The binder covers a surface of helices and loops on a bacterial Suppressor of fused-like domain-containing protein. This surface mixes hydrophobic side chains with charged ones and extends along the tail at the C-terminal end of the target chain.

The target sequence is: MAHYADLTPCDYFTPDHDGKLIAVGWLARGHDYSKGVVSNDLFARLHQLLVNPWQPCVAMGAHACDFHRFTDGPSQLTLNNVTVQLGVSNLFIPSDNRLFVAPSLILHYIDAYEYAPPAEFCDAVMACPEMRSMDYLKLIRKTAPTGLFSANETVM

The starting design, an 85-residue minibinder, is: NDDDDEDRFRFEAYLDDDGKIQGPRAINGRGEVVYVPSEEQLEELQRQFDDGVDPDDYSPEERNELLRDFFFMMFKDEIVRAFFQ

All structures and binding effects described here are predicted by computer, and none is measured at the bench. Every substitution is made in the binder, and each round is compared with the running best, initially the starting design.

What follows from changing tyrosine 14 to leucine in the second strand and glutamine 48 to leucine in the first helix?

Predicted affinity falls sharply, and the starting design stays. Neither side chain at position 14 holds a steady contact with the target. Gln48 grazes the target's Arg132, Ser133 and Met134, whereas Leu48 grazes only Met134. Such faint differences do not explain the drop.

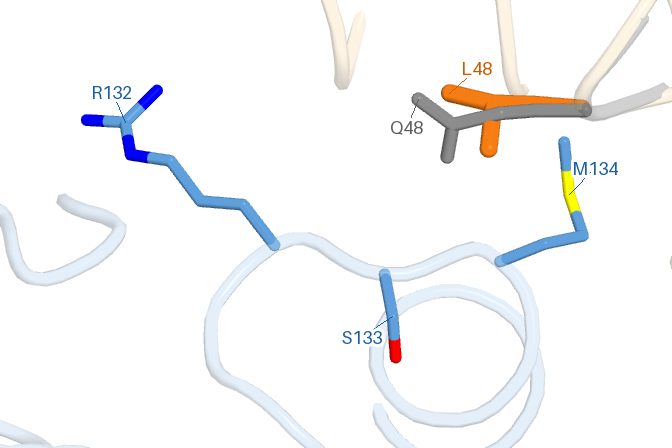
Glutamine 48 to leucine, with the old side chain gray, the new one orange, and target Arg132, Ser133 and Met134 blue. Only one of the repeated predictions is pictured each time, with dashes for its possible hydrogen bonds; a bond that most other predictions lack is treated as absent in the text.

How does the design respond to phenylalanine 11 to methionine in the first strand and methionine 74 to arginine in the second helix?

Predicted binding is improved, and both substitutions are carried forward. Met11 sits more loosely against target Ala151 and Asn152 than Phe11, while Arg74 lies against target Arg132, which Met74 only brushes. Arginines can stack despite their like charges, which may help. However, the binder also shifts and its Met73 loses a backbone hydrogen bond to Arg132, so the cause is uncertain.

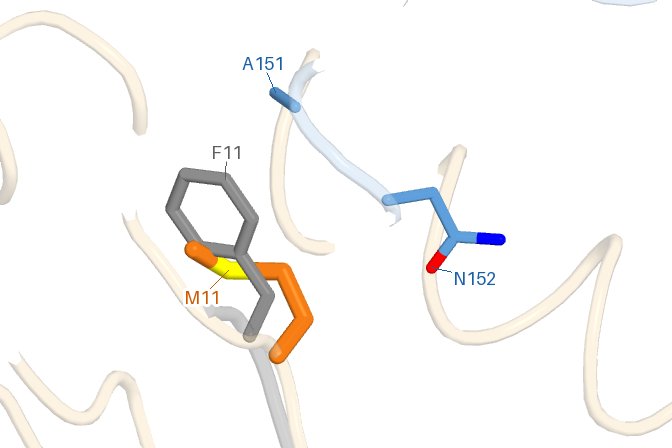
Phenylalanine 11 to methionine, beside target Ala151 and Asn152.

What about phenylalanine 9 to leucine in the first strand, with valine 53 to methionine in a loop?

Predicted affinity rises, making this the running best. Phe9 only skims target Glu153, but Leu9 forms a backbone-to-backbone hydrogen bond with target Thr154. Met53 has less contact with target Met134 than Val53. Leucine may let the strand settle closer to the target's tail, though neither substitution is tested alone.

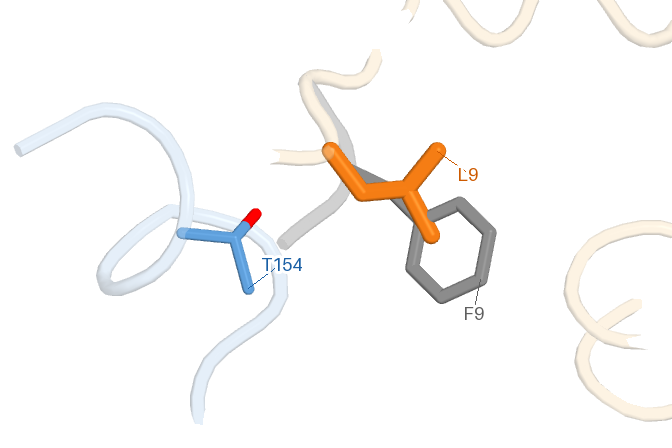
Phenylalanine 9 to leucine, beside target Thr154.

Suppose a round changes glutamine 48 to valine and, in the second helix, valine 80 to methionine. What happens?

The pair is expected to reduce affinity greatly and is dropped. Position 48 still just grazes target Met134. Met80 rests against target Cys57 and Cys65, where Val80 scarcely reaches Cys57. The added contact does not account for the loss; valine's poor fit to helices might contribute at position 48.

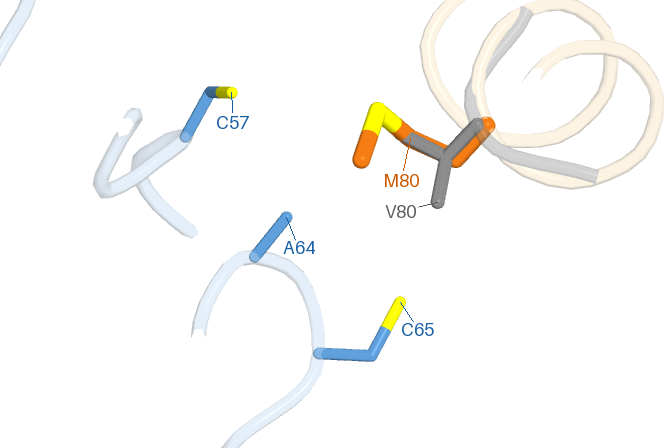
Valine 80 to methionine near target Cys57, Ala64 and Cys65, with the old binder overlaid on the new pose.

Where do arginine 10 to tyrosine in the first strand and phenylalanine 70 to methionine in the second helix lead?

Predicted binding is strongly reduced, so the running best stands. Tyr10 leans on target Asn152, replacing a light touch on Ala151. Met70 keeps target Met134 and Leu137 but loses Ser133. Nearby, binder Phe72, Arg74 and Lys76 lose their respective contacts with target Ala151, Arg132 and Cys57, suggesting that the whole helix sits less well.

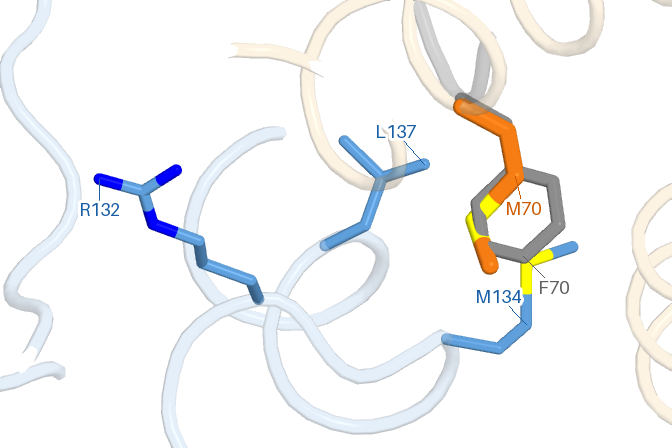
Phenylalanine 70 to methionine near target Arg132, Met134 and Leu137, with the old binder overlaid on the new pose.

What is the effect of glutamine 48 to glutamate together with aspartate 69 to glutamate in the second helix?

Predicted binding is essentially unchanged, and neither is kept. Glu48 remains at the fringe of target Met134. Glu69 preserves the salt bridge to target Arg141 and the contacts with Leu137 and Phe149, adding packing against Arg141 and Ala151, while binder Arg74 slips off target Arg132. Either acid seems able to serve at position 69.

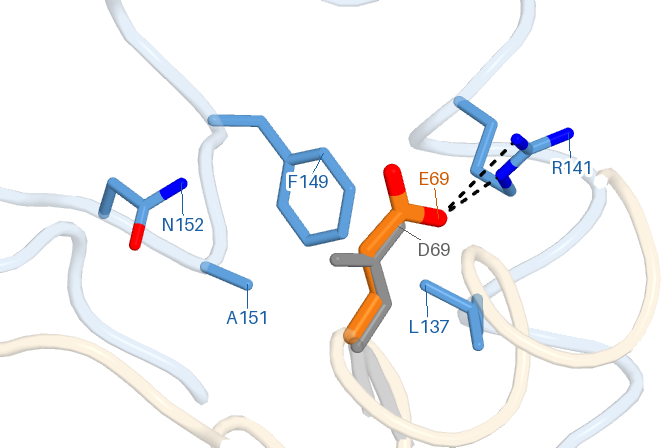
Aspartate 69 to glutamate, among target Leu137, Arg141, Phe149 and Ala151.

How do methionine 73 to phenylalanine and arginine 74 to histidine, neighbours in the second helix, fare?

Predicted affinity falls steeply, and both are discarded. Met73 nestles among target Trp54, Arg132, Tyr136, Leu137 and Ile140, and in the running best it again has its backbone hydrogen bond to Arg132. Phe73 loses that bond and Ile140. His74 has no lasting contact, and binder Lys76 leaves target Cys57. A rigid ring may fit this largely hydrophobic pocket less well than flexible methionine, although His74 could share the blame.

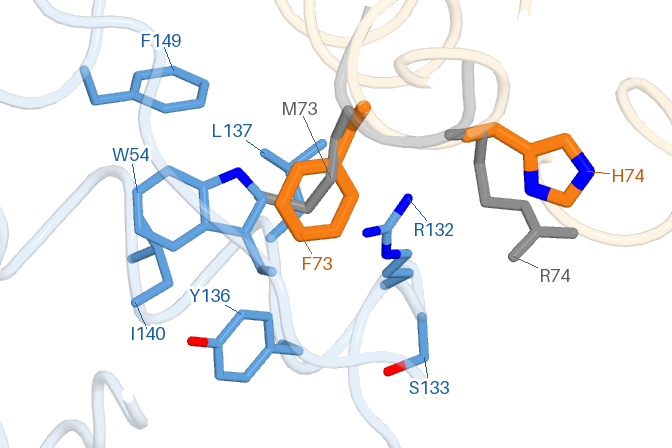
Methionine 73 to phenylalanine and arginine 74 to histidine, with target Trp54, Arg132, Tyr136, Leu137 and Ile140.

What comes of arginine 8 to serine, in the loop before the first strand, and glutamate 65 to tryptophan in the second helix?

A large fall in predicted affinity leaves the running best in place. Arg8 lies against target Val155, whereas the short Ser8 finds no steady partner. Trp65, like Glu65, hardly reaches target Arg141, and binder Met73 loses target Ile140. A looser hold on both tail and pocket may be responsible.

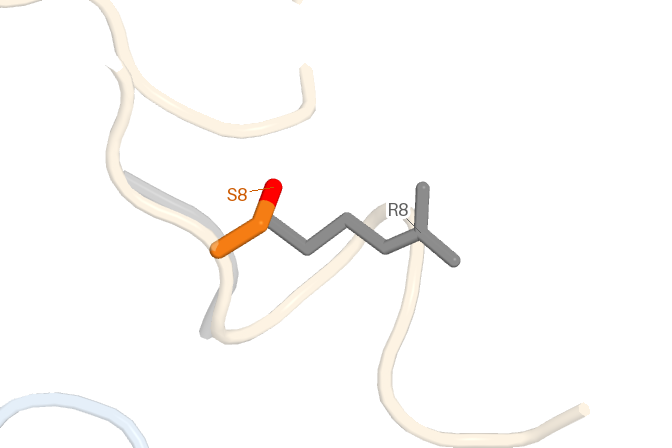
Arginine 8 to serine, with the old binder overlaid on the new pose and no target residue near enough to draw.

And if the substitutions are glutamate 65 to aspartate and phenylalanine 70 to valine?

Predicted binding is greatly reduced, and the pair is set aside. Asp65 stays marginal to target Arg141, while Val70 keeps only target Met134. Binder Leu66 and Asp69 lose target Leu137, and Met73 loses its packing against target Arg132. New contacts, including a hydrogen bond from binder Gln48 to the Arg132 backbone, do not compensate. Valine is probably too short to span Met134 and Leu137.

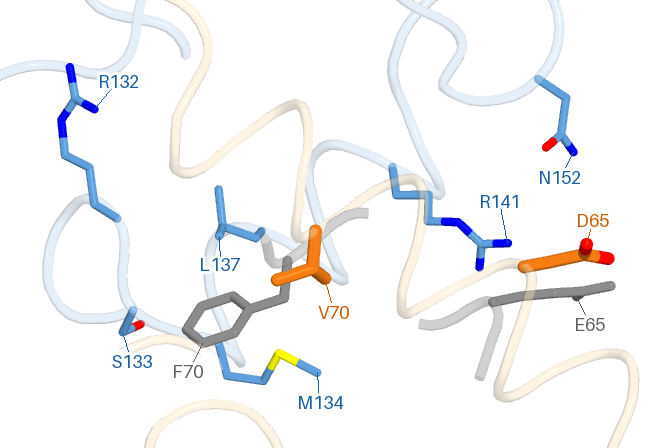
Phenylalanine 70 to valine and glutamate 65 to aspartate, with target Ser133, Met134, Leu137 and Arg141.

What does methionine 11 to arginine do alongside aspartate 69 to phenylalanine?

Together they are expected to reduce affinity severely, so neither is retained. The variant cannot be placed reliably on the target, leaving its contacts unknown. Met11 only brushes target Ala151, but Asp69 pairs with target Arg141. Removing that acid while adding a positive charge plausibly suits this region poorly.

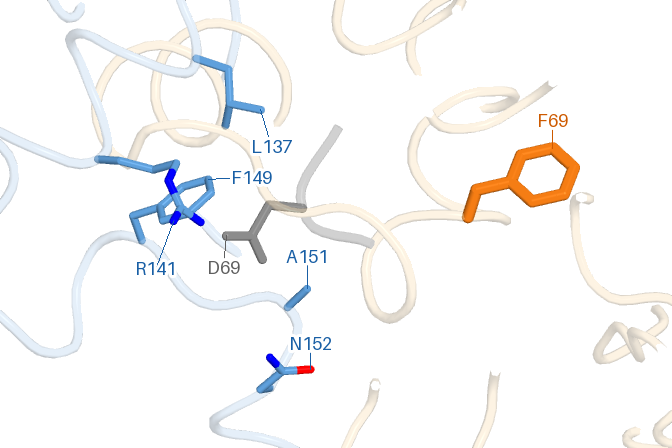
Aspartate 69 to phenylalanine near target Leu137, Arg141 and Phe149, with the variant overlaid on the earlier design's pose.

What results from aspartate 7 to threonine in the opening loop and lysine 76 to glutamine in the second helix?

These substitutions are expected to enhance affinity, and both join the running best. Asp7 merely grazes target Thr154, whereas Thr7 bonds backbone to backbone with target Met156. Gln76 keeps lysine's hydrogen bond to the target's Gln55 backbone and its contact with Cys57, adding a hydrogen bond to Trp54 and packing against Met60. A neutral amide, able to donate and accept hydrogen bonds, may suit this partly hydrophobic spot. Binder Met11 and Asp69 also gain hydrogen bonds to the target's Ala151 backbone, and binder Phe72 meets target Phe149. The credit cannot be divided between the substitutions.

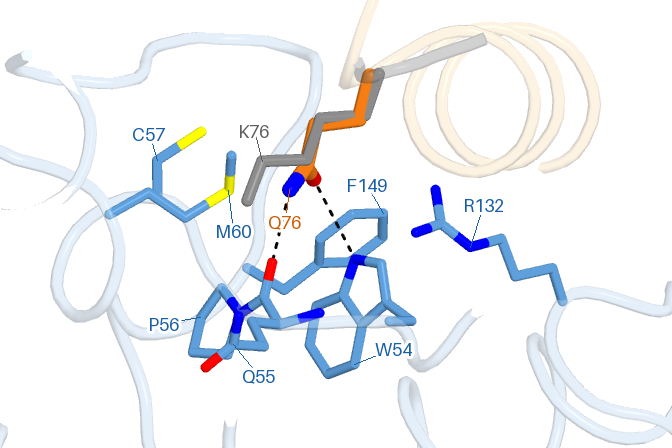
Lysine 76 to glutamine, with target Trp54, Gln55, Cys57 and Met60.

How does a round of glutamine 48 to glycine and methionine 73 to histidine turn out?

Predicted affinity drops a long way, and the running best holds. Gly48 still only skirts target Met134. His73 hydrogen-bonds to target Trp54 but gives up Ile140, Phe149 and the backbone bond to Arg132. Binder Met11 and Phe72 also lose target Ala151 and Phe149, respectively. A polar ring seems a poor exchange for hydrophobic filling, and glycine may weaken the first helix too.

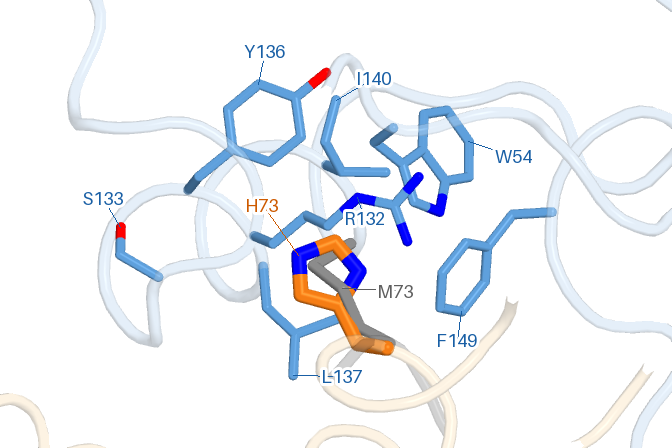
Methionine 73 to histidine, with target Trp54, Arg132, Tyr136, Leu137, Ile140 and Phe149.

What happens with arginine 68 to threonine and aspartate 69 to tyrosine, both in the second helix?

Predicted binding is reduced, and the substitutions are left behind. Position 68 stays in faint contact with target Ala151 and Asn152. Tyr69 spreads over target Trp54, Leu137, Phe149, Ser150 and Ala151, but forfeits the Arg141 salt bridge and the hydrogen bond to Ala151. Binder Met11 moves its backbone bond from target Ala151 to Asn152. Broader packing apparently fails to replace the acid's polar interactions.

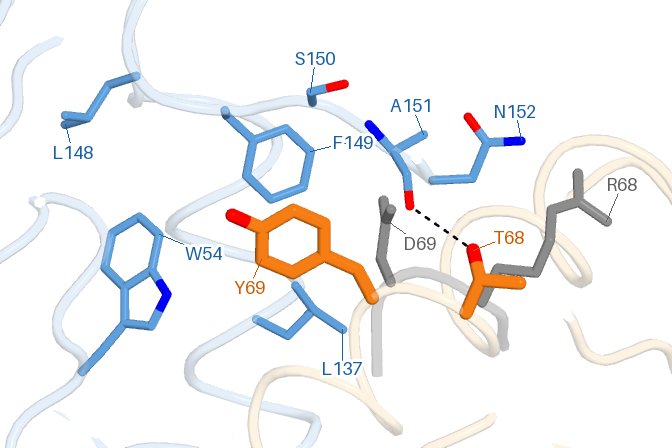
Aspartate 69 to tyrosine and arginine 68 to threonine, with target Trp54, Leu137, Phe149, Ala151 and Asn152.

Where does phenylalanine 70 to leucine, with phenylalanine 84 to tryptophan near the end of the same helix, leave the design?

Predicted affinity stays about level, so both phenylalanines remain. Trp84 rests on target Met156 as Phe84 does. Leu70 loses target Ser133 but still covers Met134 and Leu137, suggesting that an aromatic ring is dispensable. Met70 reaches those same residues, so the earlier loss may reflect methionine's shape or the accompanying Tyr10.

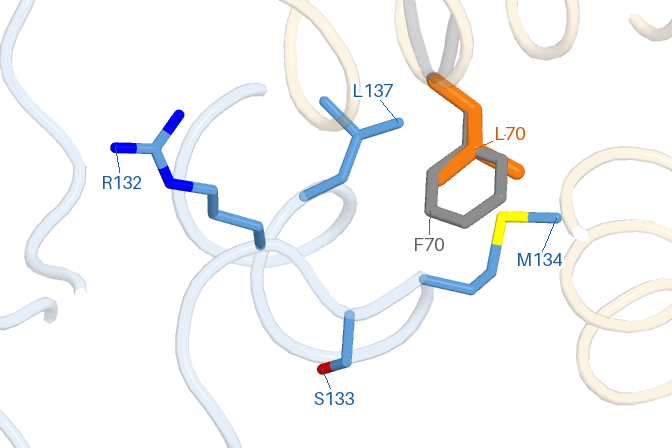
Phenylalanine 70 to leucine, with target Arg132, Ser133, Met134 and Leu137.

What follows from methionine 73 to lysine combined with glutamine 76 to methionine?

Predicted binding is sharply reduced, and neither is adopted. No dependable bound arrangement emerges, so only the old contacts offer clues. Lysine would bring a charge into the hydrophobic pocket, and methionine lacks the amide suited to bonding with target Trp54 and Gln55.

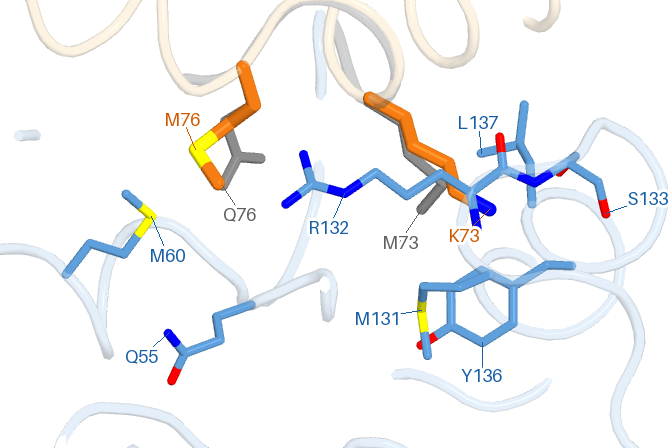
Methionine 73 to lysine and glutamine 76 to methionine near target Gln55, Met60, Arg132 and Tyr136, with the variant overlaid on the earlier design's pose.

How do phenylalanine 70 to glutamate and glutamine 76 to serine compare with the running best?

They are expected to reduce affinity markedly and are not kept. Glu70 holds only target Met134, and Ser76 scarcely reaches target Trp54 and Arg132, losing glutamine's hydrogen bonds. Binder Met11, Asp69 and Phe72 also lose contacts with the target's tail. Charge on a hydrophobic patch and too short a polar side chain may both contribute.

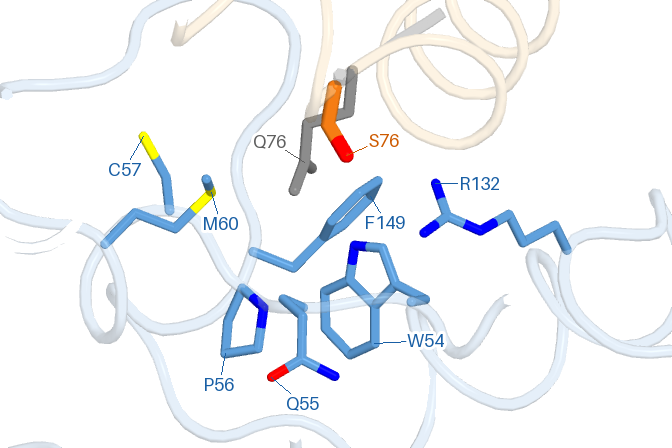
Glutamine 76 to serine, with target Trp54, Gln55, Cys57, Met60 and Arg132.

The best design overall carries Thr7, Leu9, Met11, Met53, Arg74 and Gln76. Its predicted binding is greatly improved over the start, and its interface is modelled with confidence.

Its sequence is: NDDDDETRLRMEAYLDDDGKIQGPRAINGRGEVVYVPSEEQLEELQRQFDDGMDPDDYSPEERNELLRDFFFMRFQDEIVRAFFQ

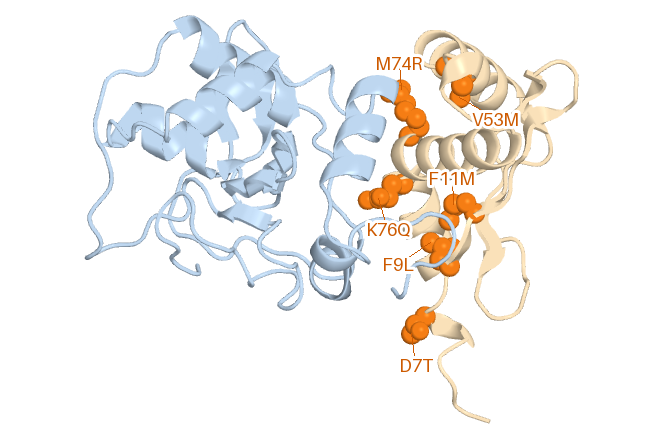
The whole final complex, with the target pale blue, the binder pale orange and side chains that differ from the start as orange spheres.

Because the substitutions come in pairs, preferences at single positions are inferences. The predictions favor a second helix with flexible, hydrophobic methionine at position 73, filling the pocket of target Trp54, Tyr136, Leu137, Ile140 and Phe149. They favor phenylalanine or leucine at 70 across target Met134 and Leu137, an acid at 69 facing target Arg141, and glutamine at 76 for hydrogen bonds to target Trp54 and Gln55. Around this core, binder Arg74 and Asp77 meet target Arg132, while binder Phe49 and Leu66 cover target Met134.

Along the tail, the predictions favor backbone pairing of binder positions 7, 9 and 11 with target Met156, Thr154 and Ala151, supported by hydrophobic side chains at binder positions 72, 80, 83 and 84 and a salt bridge from binder Arg8 to target Glu153. They argue against rings or charge at 73, small or acidic residues at 70, aromatic replacements for the acid at 69, and serine or methionine at 76.